# Fitting an antibody to a flax S-protein homolog

A tryptophan in a loop is the landmark of this site on the S-protein homolog from Linum. Its broad indole ring lies beside a patch of strand and loop residues, and the starting antibody Fv reaches across both. All structures and outcomes here come from computation, and none has been checked by experiment.

Target sequence: MTTTTTVTAAAWTVAVAVLLTMGWSADGQIVKTTDVTVTNWLSKGQDLTMHCKSKEDDLGEQVLHKLGTFSWHFIPNFFGKTLFFCSFSWDGSGGNRYFDIYVEKRDKDRCTDCKWIVSEVGPCWYNATTAAYDVCYGYKSSLL

Starting design: VH: QVQLQQSGTELKKPGASVKISCKATGYSVTDYYTEWIKQRPGHGLEWIGEIELEVNFRNYNENFKGKATFTANTSSNTVYMQLSSLTSEDSAVYYCARAEGFTPFDYWGQGTLVTVSA VL: DIVMTQSQKFMSTSVGDRVSVTCKASQNIENSLAWYQEKPGQSPKTLIYSASTRFSGVPDRFTGSASGTDFTLTITNVQSEDLAEYFCQQYYTFSKTFGGGTKLEIK

Co-folded model of the target and the binder:
């Protein structure tokens, strides 16, 4: 059974006002958003506990069951500074594992629907060119 | 019970390609990783890569990127590895194996001998 | 990539002996290590996983142990059917690697 949770990640009044101004252009253009989705791909059916935040937004603790997902969307900072940092844990992980799930310099030009699977070994990014999760990263060793 | 049956011996010329099949019985290939391993005489075992079909995960050893490609036919419960642009260095026994996740390989196929010679 | 070194390529022993096959990881891999046995003319099979846990059906005379990055497969009361090549493998990272193998000969 796949569980999906979607959260809008935006700074309240200030970021909302900027987003609304951009979304109200005279020609009615829709403001382009970036979506990030994390899927629990732990191999032994463990629940994945994740907690992601940016400078402006705290997405709260999320518990994903097997193949469960958590999604959020945002408009990347026009100064190229958007960063979402996540902690991950599961039964047997020995504490938190850390990863920068969205780094604007890394991700802005490669995805607007940024899909990740998270395993015991690390997260893997969905590569639309190959239609596969084939770009994989190790976890950070600490809160650096 | 659980078995992986590989296709038979292949004799190929340099520059050709080969496609090795790995048919699973006793489980669905969509529920497990399929691993591929190369063994040349005197060179031990070399991990080629793995495929997981439920989320479409693929992970290749850097040395085999561009050389090996994984595909599957889930209706026949079969995973394939294609090796392209064959050279004498590709002459080896190739194994498929099953893994539950990022765990060791619990069942192995019988191996497929590929010989590349002019 | 994590390099797995099996420094002894060949070992010779007699039935009833105790032997130890060693494997060293180039970095900390926790307990994400497996041991495989490949008998002549047969496919490899798993002996040990998680550094020290025997796979189903593996005799008690095979034991795995770890000290830091040093891993050992110990075979007690060696039998003639233990003639094989033994490989360690790490599965700690996405770039899985095998040791070079140790051939065990039985006199």
């Amino acid at each position: 059974m796949t569980t999906t949770t979607t959260v809008t990640a935006a700074a309240w009044t200030v970021a909302v006002a900027v987003l609304l101004t951009m979304g109200w252009s005279a020609d009615g253009q829709i403001v382009k958003t970036t979506d990030v989705t994390v899927t629990n791909w732990l191999s032994k059916g463990q629940d994945l506990t994740m907690h992601c935040k940016s400078k402006e937004d705290d997405l709260g603790e999320q518990v994903l069951h097997k193949l469960g997902t958590f999604s959020w969307h945002f408009i990347p900072n026009f100064f190229g500074k958007t960063l979402f940092f996540c902690s991950f844990s599961w039964d047997g992980s020995g504490g938190n594992r850390y990863f920068d799930i969205y780094v604007e310099k890394r991700d802005k030009d490669r995805c607007t629907d940024c899909k990740w699977i998270v395993s015991e070994v690390g997260p893997c990014w969905y590569n639309a060119t190959t239609a596969a999760y084939d770009v994989c990263y190790g976890y950070k060793s600490s809160l650096l | 019970q659980v078995q992986l049956q590989q296709s038979g011996t292949e004799l190929k010329k340099p520059g050709a390609s080969v496609k090795i099949s790995c048919k699973a019985t006793g489980y669905s290939v969509t529920d497990y990783y399929t691993e591929w391993i190369k063994q040349r005489p005197g060179h031990g075992l070399e991990w080629i890569g793995e495929i997981e079909l439920e989320v479409n995960f693929r992970n290749y050893n850097e040395n085999f990127k561009g050389k090996a490609t994984f595909t599957a036919n889930t209706s026949s419960n079969t995973v394939y590895m294609q090796l392209s642009s064959l050279t004498s260095e590709d002459s080896a026994v190739y194994y498929c194996a099953r893994a539950e996740g990022f765990t060791p390989f619990d069942y192995w196929g019988q191996g497929t001998l590929v010989t590349v010679s002019a | 990539d994590i390099v797995m070194t099996q420094s002894q390529k060949f070992m010779s022993t007699s039935v009833g002996d105790r032997v130890s096959v060693t494997c060293k990881a180039s970095q900390n891999i926790e307990n994400s290590l497996a041991w495989y046995q490949e008998k002549p003319g047969q496919s490899p099979k798993t002996l040990i996983y998680s550094a020290s846990t025997r796979f189903s059906g593996v005799p008690d005379r095979f034991t795995g142990s770890a000290s830091g990055t040093d891993f050992t497969l110990t075979i007690t009361n060696v039998q003639s059917e233990d003639l094989a090549e033994y490989f360690c493998q790490q599965y700690y990272t996405f770039s899985k690697t095998f040791g070079g193998g140790t051939k065990l000969e039985i006199k």

Antibody residues carry H: for the heavy chain or L: for the light chain, and target residues have no prefix. Numbering is sequential along each chain. Every round is compared with the template, the best design up to that point.

## Round 1: H:T103S and L:T53N

Problem: Neither H:Thr103 in CDR-H3 nor L:Thr53 in CDR-L2 keeps up a contact with the target. What happens when they become serine and asparagine?

Solution: The pair brings a large predicted loss, and the starting design remains the template. The variant cannot be placed reliably on the target, and the contacts do not explain why.

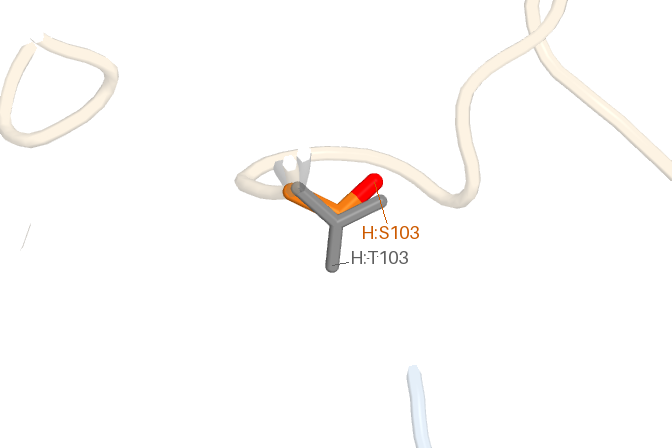
H:T103S laid onto the template's pose, with the old side chain gray and the new one orange; target residues, blue in other close-ups, are too distant to appear. The close-ups each come from a single predicted structure, whose polar contacts are dashed; only those that persist from model to model count as bonds in the text.

## Round 2: H:N56Y and H:R58H

Problem: In CDR-H2, H:Asn56 hydrogen-bonds to the backbone of Ala131 and rests against Ala132. Both it and H:Arg58 pair their backbones with that of Tyr133. How do tyrosine and histidine fare here?

Solution: The calculation strongly disfavors them, and they are dropped. No dependable binding pose emerges. A bulky ring in place of asparagine may disturb the pairing with the target's strand, though the two substitutions are not tested apart.

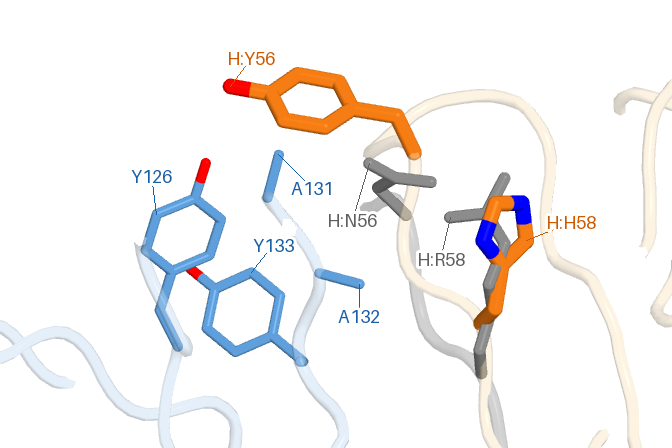
H:N56Y and H:R58H laid onto the template's pose, near Tyr126, Ala131, Ala132 and Tyr133.

## Round 3: L:Y92L

Problem: L:Tyr92 in CDR-L3 only grazes Val121. What does exchanging its ring for leucine do?

Solution: The variant scores far below the template and is set aside. Its position on the target becomes uncertain. So faint a contact hardly accounts for this, and the tyrosine may instead support the shape of its own loop.

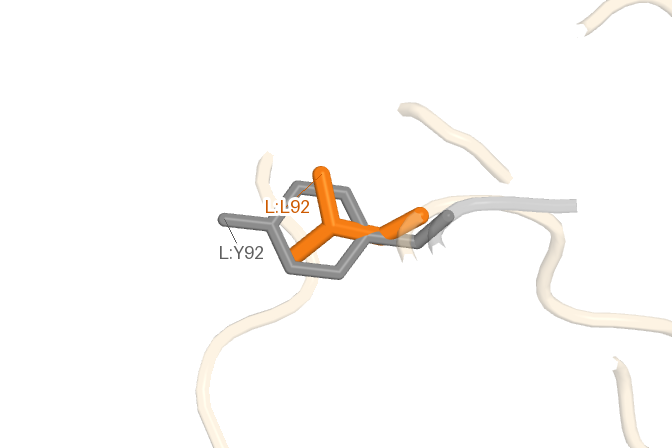
L:Y92L, with no target residue near enough to draw.

## Round 4: H:P104A and L:N31D

Problem: H:Pro104 in CDR-H3 and L:Asn31 in CDR-L1 have no lasting contact with the target. What follows from putting in alanine and aspartate?

Solution: The result is a predicted gain, and both substitutions enter the template. Neither new residue engages the target steadily. The cause could be indirect, such as a freer CDR-H3 backbone or the added negative charge.

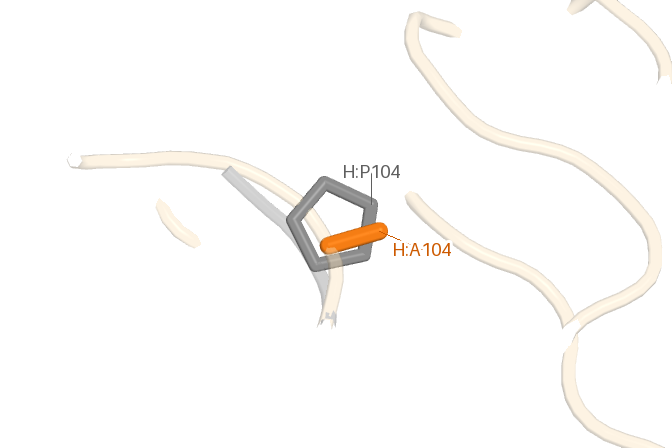
H:P104A, with no target residue in drawing range.

## Round 5: L:S32K and L:T53N

Problem: L:Ser32 in CDR-L1, like L:Thr53, lacks a regular partner on the target. How does the design respond to lysine at the first position and asparagine at the second?

Solution: It is expected to be a stronger binder and becomes the template. Neither replacement makes a steady contact that would explain this. L:T53N also appears in round 1, which casts suspicion on H:T103S for that loss, although the backgrounds differ.

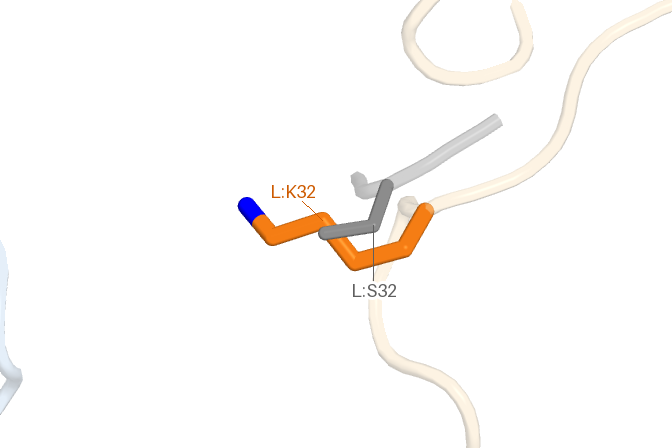
L:S32K, with no target residue close enough to show.

## Round 6: H:Y33F

Problem: H:Tyr33 in CDR-H1 lies against Trp41 in the starting design but only brushes it in the current template. What is the effect of removing its hydroxyl?

Solution: The calculation strongly favors phenylalanine, which is carried forward. H:Phe33 now packs against Trp41. Without the polar hydroxyl, the ring probably settles more easily beside the indole.

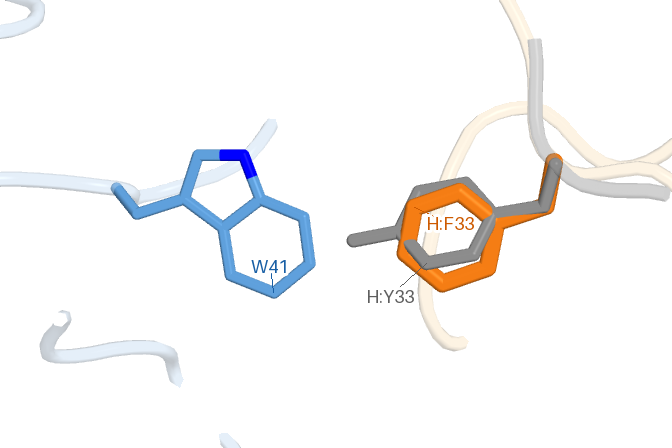
H:Y33F beside Trp41.

## Round 7: H:F57R and H:G101R

Problem: H:Phe57 in CDR-H2 nestles among Trp41, Ile117, Cys124 and Cys136, while H:Gly101 in CDR-H3 just reaches Ser43. What if both become arginine?

Solution: A large predicted loss follows, so the template stands. H:Arg57 touches Cys124, Tyr133 and Cys136 but gives up Trp41 and Ile117. H:Arg101 lies against Trp41 and Ser43 and hydrogen-bonds to the Trp41 backbone.

Around them, Trp41 gains a hydrogen bond from H:Glu52 and contact with H:Glu54, and H:Val55 meets Ile117. However, both H:Phe33 and H:Phe102 leave Trp41. The new contacts seem a poor trade for aromatic packing, though neither arginine can be blamed alone.

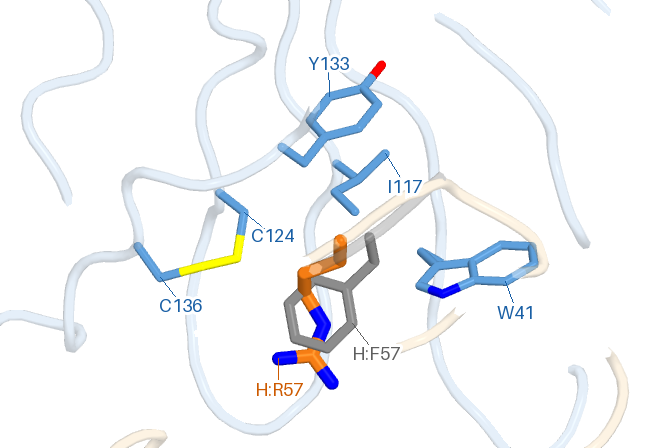
H:F57R with Trp41, Ile117, Cys124, Tyr133 and Cys136.

## Round 8: H:R58V

Problem: H:Arg58 shares a backbone hydrogen bond with Tyr133. How does a short, branched valine compare?

Solution: It scores about level with the template and is not adopted. H:Val58 keeps the backbone bond and adds contact with Ala132, while the template's salt bridge between L:Glu30 and Arg97 disappears. The backbone appears to matter more here than the arginine side chain.

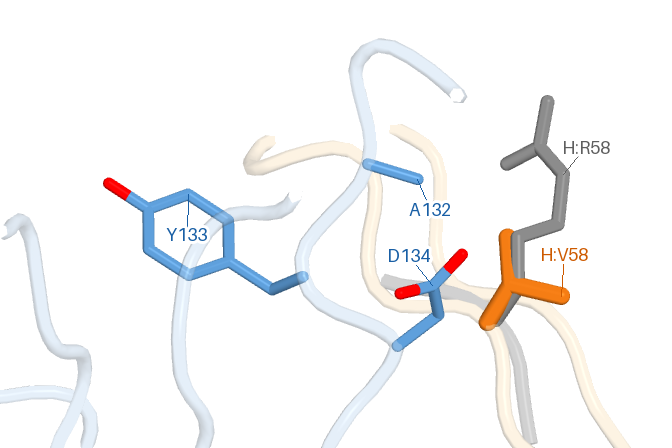
H:R58V alongside Ala132, Tyr133 and Asp134.

## Round 9: L:F94P

Problem: L:Phe94 in CDR-L3 covers Val121, Gly122, Cys124, Cys136 and Tyr137. What does proline do in its place?

Solution: This variant is expected to be a much weaker binder, and phenylalanine stays. L:Pro94 meets Val121, Cys136 and Gly138 but loses Gly122, Cys124 and Tyr137. Its small ring probably covers the patch poorly and may also constrain the loop.

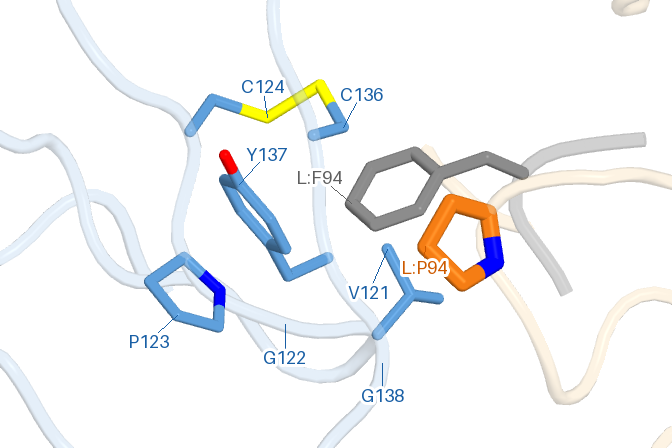
L:F94P with nearby Val121, Gly122, Cys124, Cys136, Tyr137 and Gly138.

## Round 10: H:F33D and L:F94L

Problem: H:Phe33 leans on Trp41, and L:Phe94 spans the patch around Val121 and Cys136. What comes of changing them to aspartate and leucine, respectively?

Solution: The pair scores far below the template and is discarded. The prediction yields no trustworthy arrangement of the complex. Placing a charge beside the indole and removing the light-chain ring could each contribute.

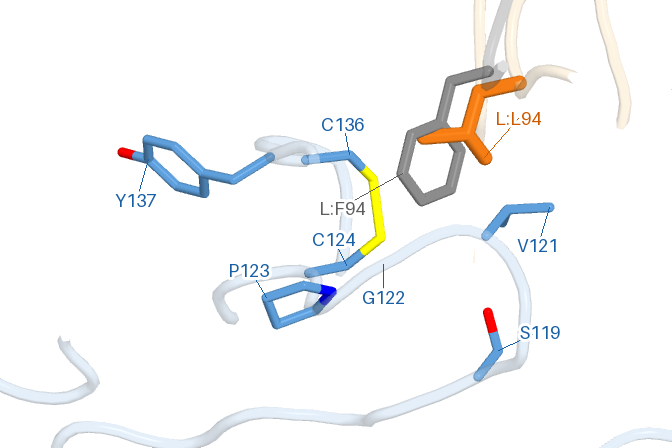
L:F94L with target residues including Val121, Gly122, Cys124, Cys136 and Tyr137.

## Round 11: H:F33I and L:F94Y

Problem: The same two rings, on Trp41 and the Val121 patch, now become isoleucine and tyrosine. Where does this combination land?

Solution: The predicted result is essentially unchanged, and the template is retained. H:Ile33 has no steady contact, while H:Val55 picks up Ile117. L:Tyr94 keeps the old packing except with Tyr137, and hydrogen-bonds to Ser119 and the Gly122 backbone. These bonds may offset the lost Trp41 contact, or each substitution may simply matter little.

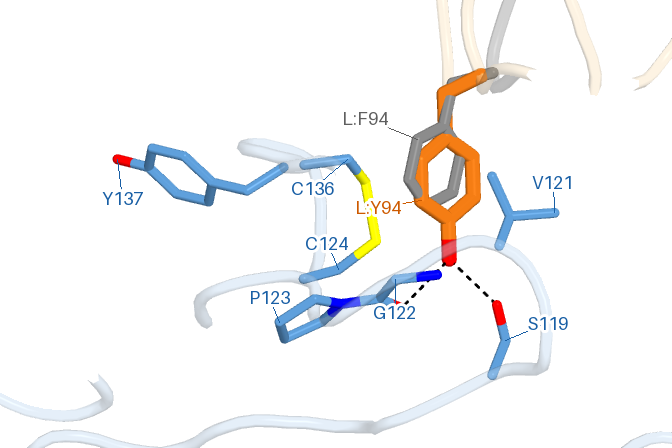
L:F94Y with target residues including Ser119, Val121, Gly122, Cys124 and Cys136.

## Round 12: L:F94M

Problem: Methionine is hydrophobic like L:Phe94, but flexible. How does it perform against the same five target residues?

Solution: It is heavily disfavored by the calculation and is not kept. L:Met94 still reaches Val121, Gly122, Cys124 and Cys136, but the Tyr137 contact and the salt bridge from L:Glu30 to Arg97 are gone. Since tyrosine also misses Tyr137, the likelier lesson is that this patch suits a flat aromatic ring.

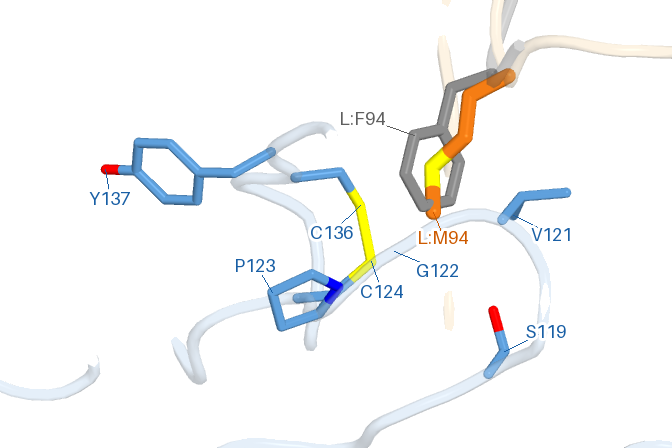
L:F94M near Val121, Gly122, Cys124, Cys136 and Tyr137.

## Round 13: L:T93D

Problem: L:Thr93 in CDR-L3 makes only glancing contact with Val121. What does a negative charge do here?

Solution: The calculation finds little difference, so threonine remains. L:Asp93 skims Val121 just as lightly, which suggests that this side chain lies at the margin of the interface.

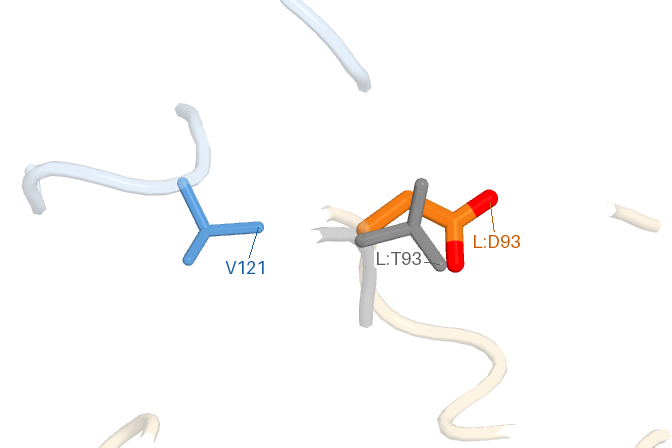
L:T93D next to Val121.

## Round 14: H:F57W

Problem: H:Phe57 sits against Trp41, Ile117, Cys124 and Cys136. What happens with the larger ring system of tryptophan?

Solution: The predicted loss is large, and the template keeps phenylalanine. H:Trp57 retains those partners and adds Tyr133. Elsewhere, H:Glu54 meets Leu67 and L:Glu30 loses its salt bridge to Arg97. The extra bulk may shift the whole antibody, so added contacts need not mean a better fit.

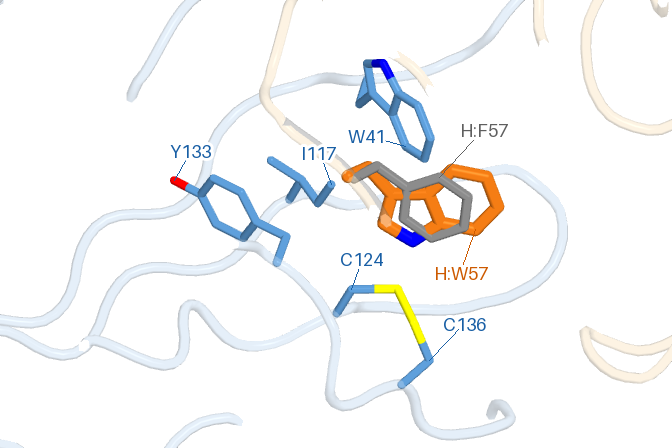
H:F57W among Trp41, Ile117, Cys124, Tyr133 and Cys136.

## The resulting design

The best design is the template from round 6, which carries H:Y33F, H:P104A, L:N31D, L:S32K and L:T53N. It scores far above the start, and its interface is predicted with confidence.

Final design: VH: QVQLQQSGTELKKPGASVKISCKATGYSVTDYFTEWIKQRPGHGLEWIGEIELEVNFRNYNENFKGKATFTANTSSNTVYMQLSSLTSEDSAVYYCARAEGFTAFDYWGQGTLVTVSA VL: DIVMTQSQKFMSTSVGDRVSVTCKASQNIEDKLAWYQEKPGQSPKTLIYSASNRFSGVPDRFTGSASGTDFTLTITNVQSEDLAEYFCQQYYTFSKTFGGGTKLEIK

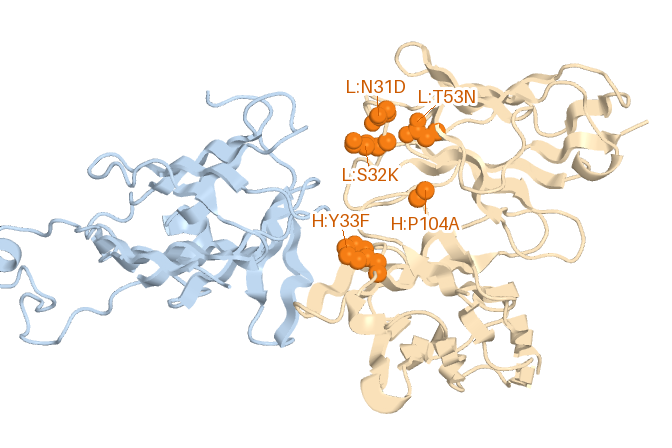
The whole final complex, with the target pale blue, the antibody pale orange and the side chains that differ from the start as orange spheres.

## What this target wants from a binder

The predictions favor aromatic packing around Trp41 and the neighboring hydrophobic patch. H:Phe33 is preferred to tyrosine beside the indole, and H:Phe57 links Trp41 to Ile117, Cys124 and Cys136. H:Phe102, never varied, spans Trp41, Ser119 and Val121. Over Val121 and the two cysteines, the calculation favors L:Phe94, with tyrosine tolerated in the one combination tried.

The modelled interface also pairs H:Asn56 and H:Arg58 with the Tyr133 backbone, and valine can stand in for that arginine. The salt bridge from L:Glu30 to Arg97 seems dispensable, since one variant loses it at no net cost.

The predictions argue against tryptophan in place of H:Phe57, proline or methionine in place of L:Phe94, and leucine in place of L:Tyr92. Charged replacements for H:Phe33 or H:Phe57 and a bulky one for H:Asn56 also look risky, though each is seen only in a pair. Loop residues with little or no target contact can move the predicted outcome in either direction, so they deserve testing too.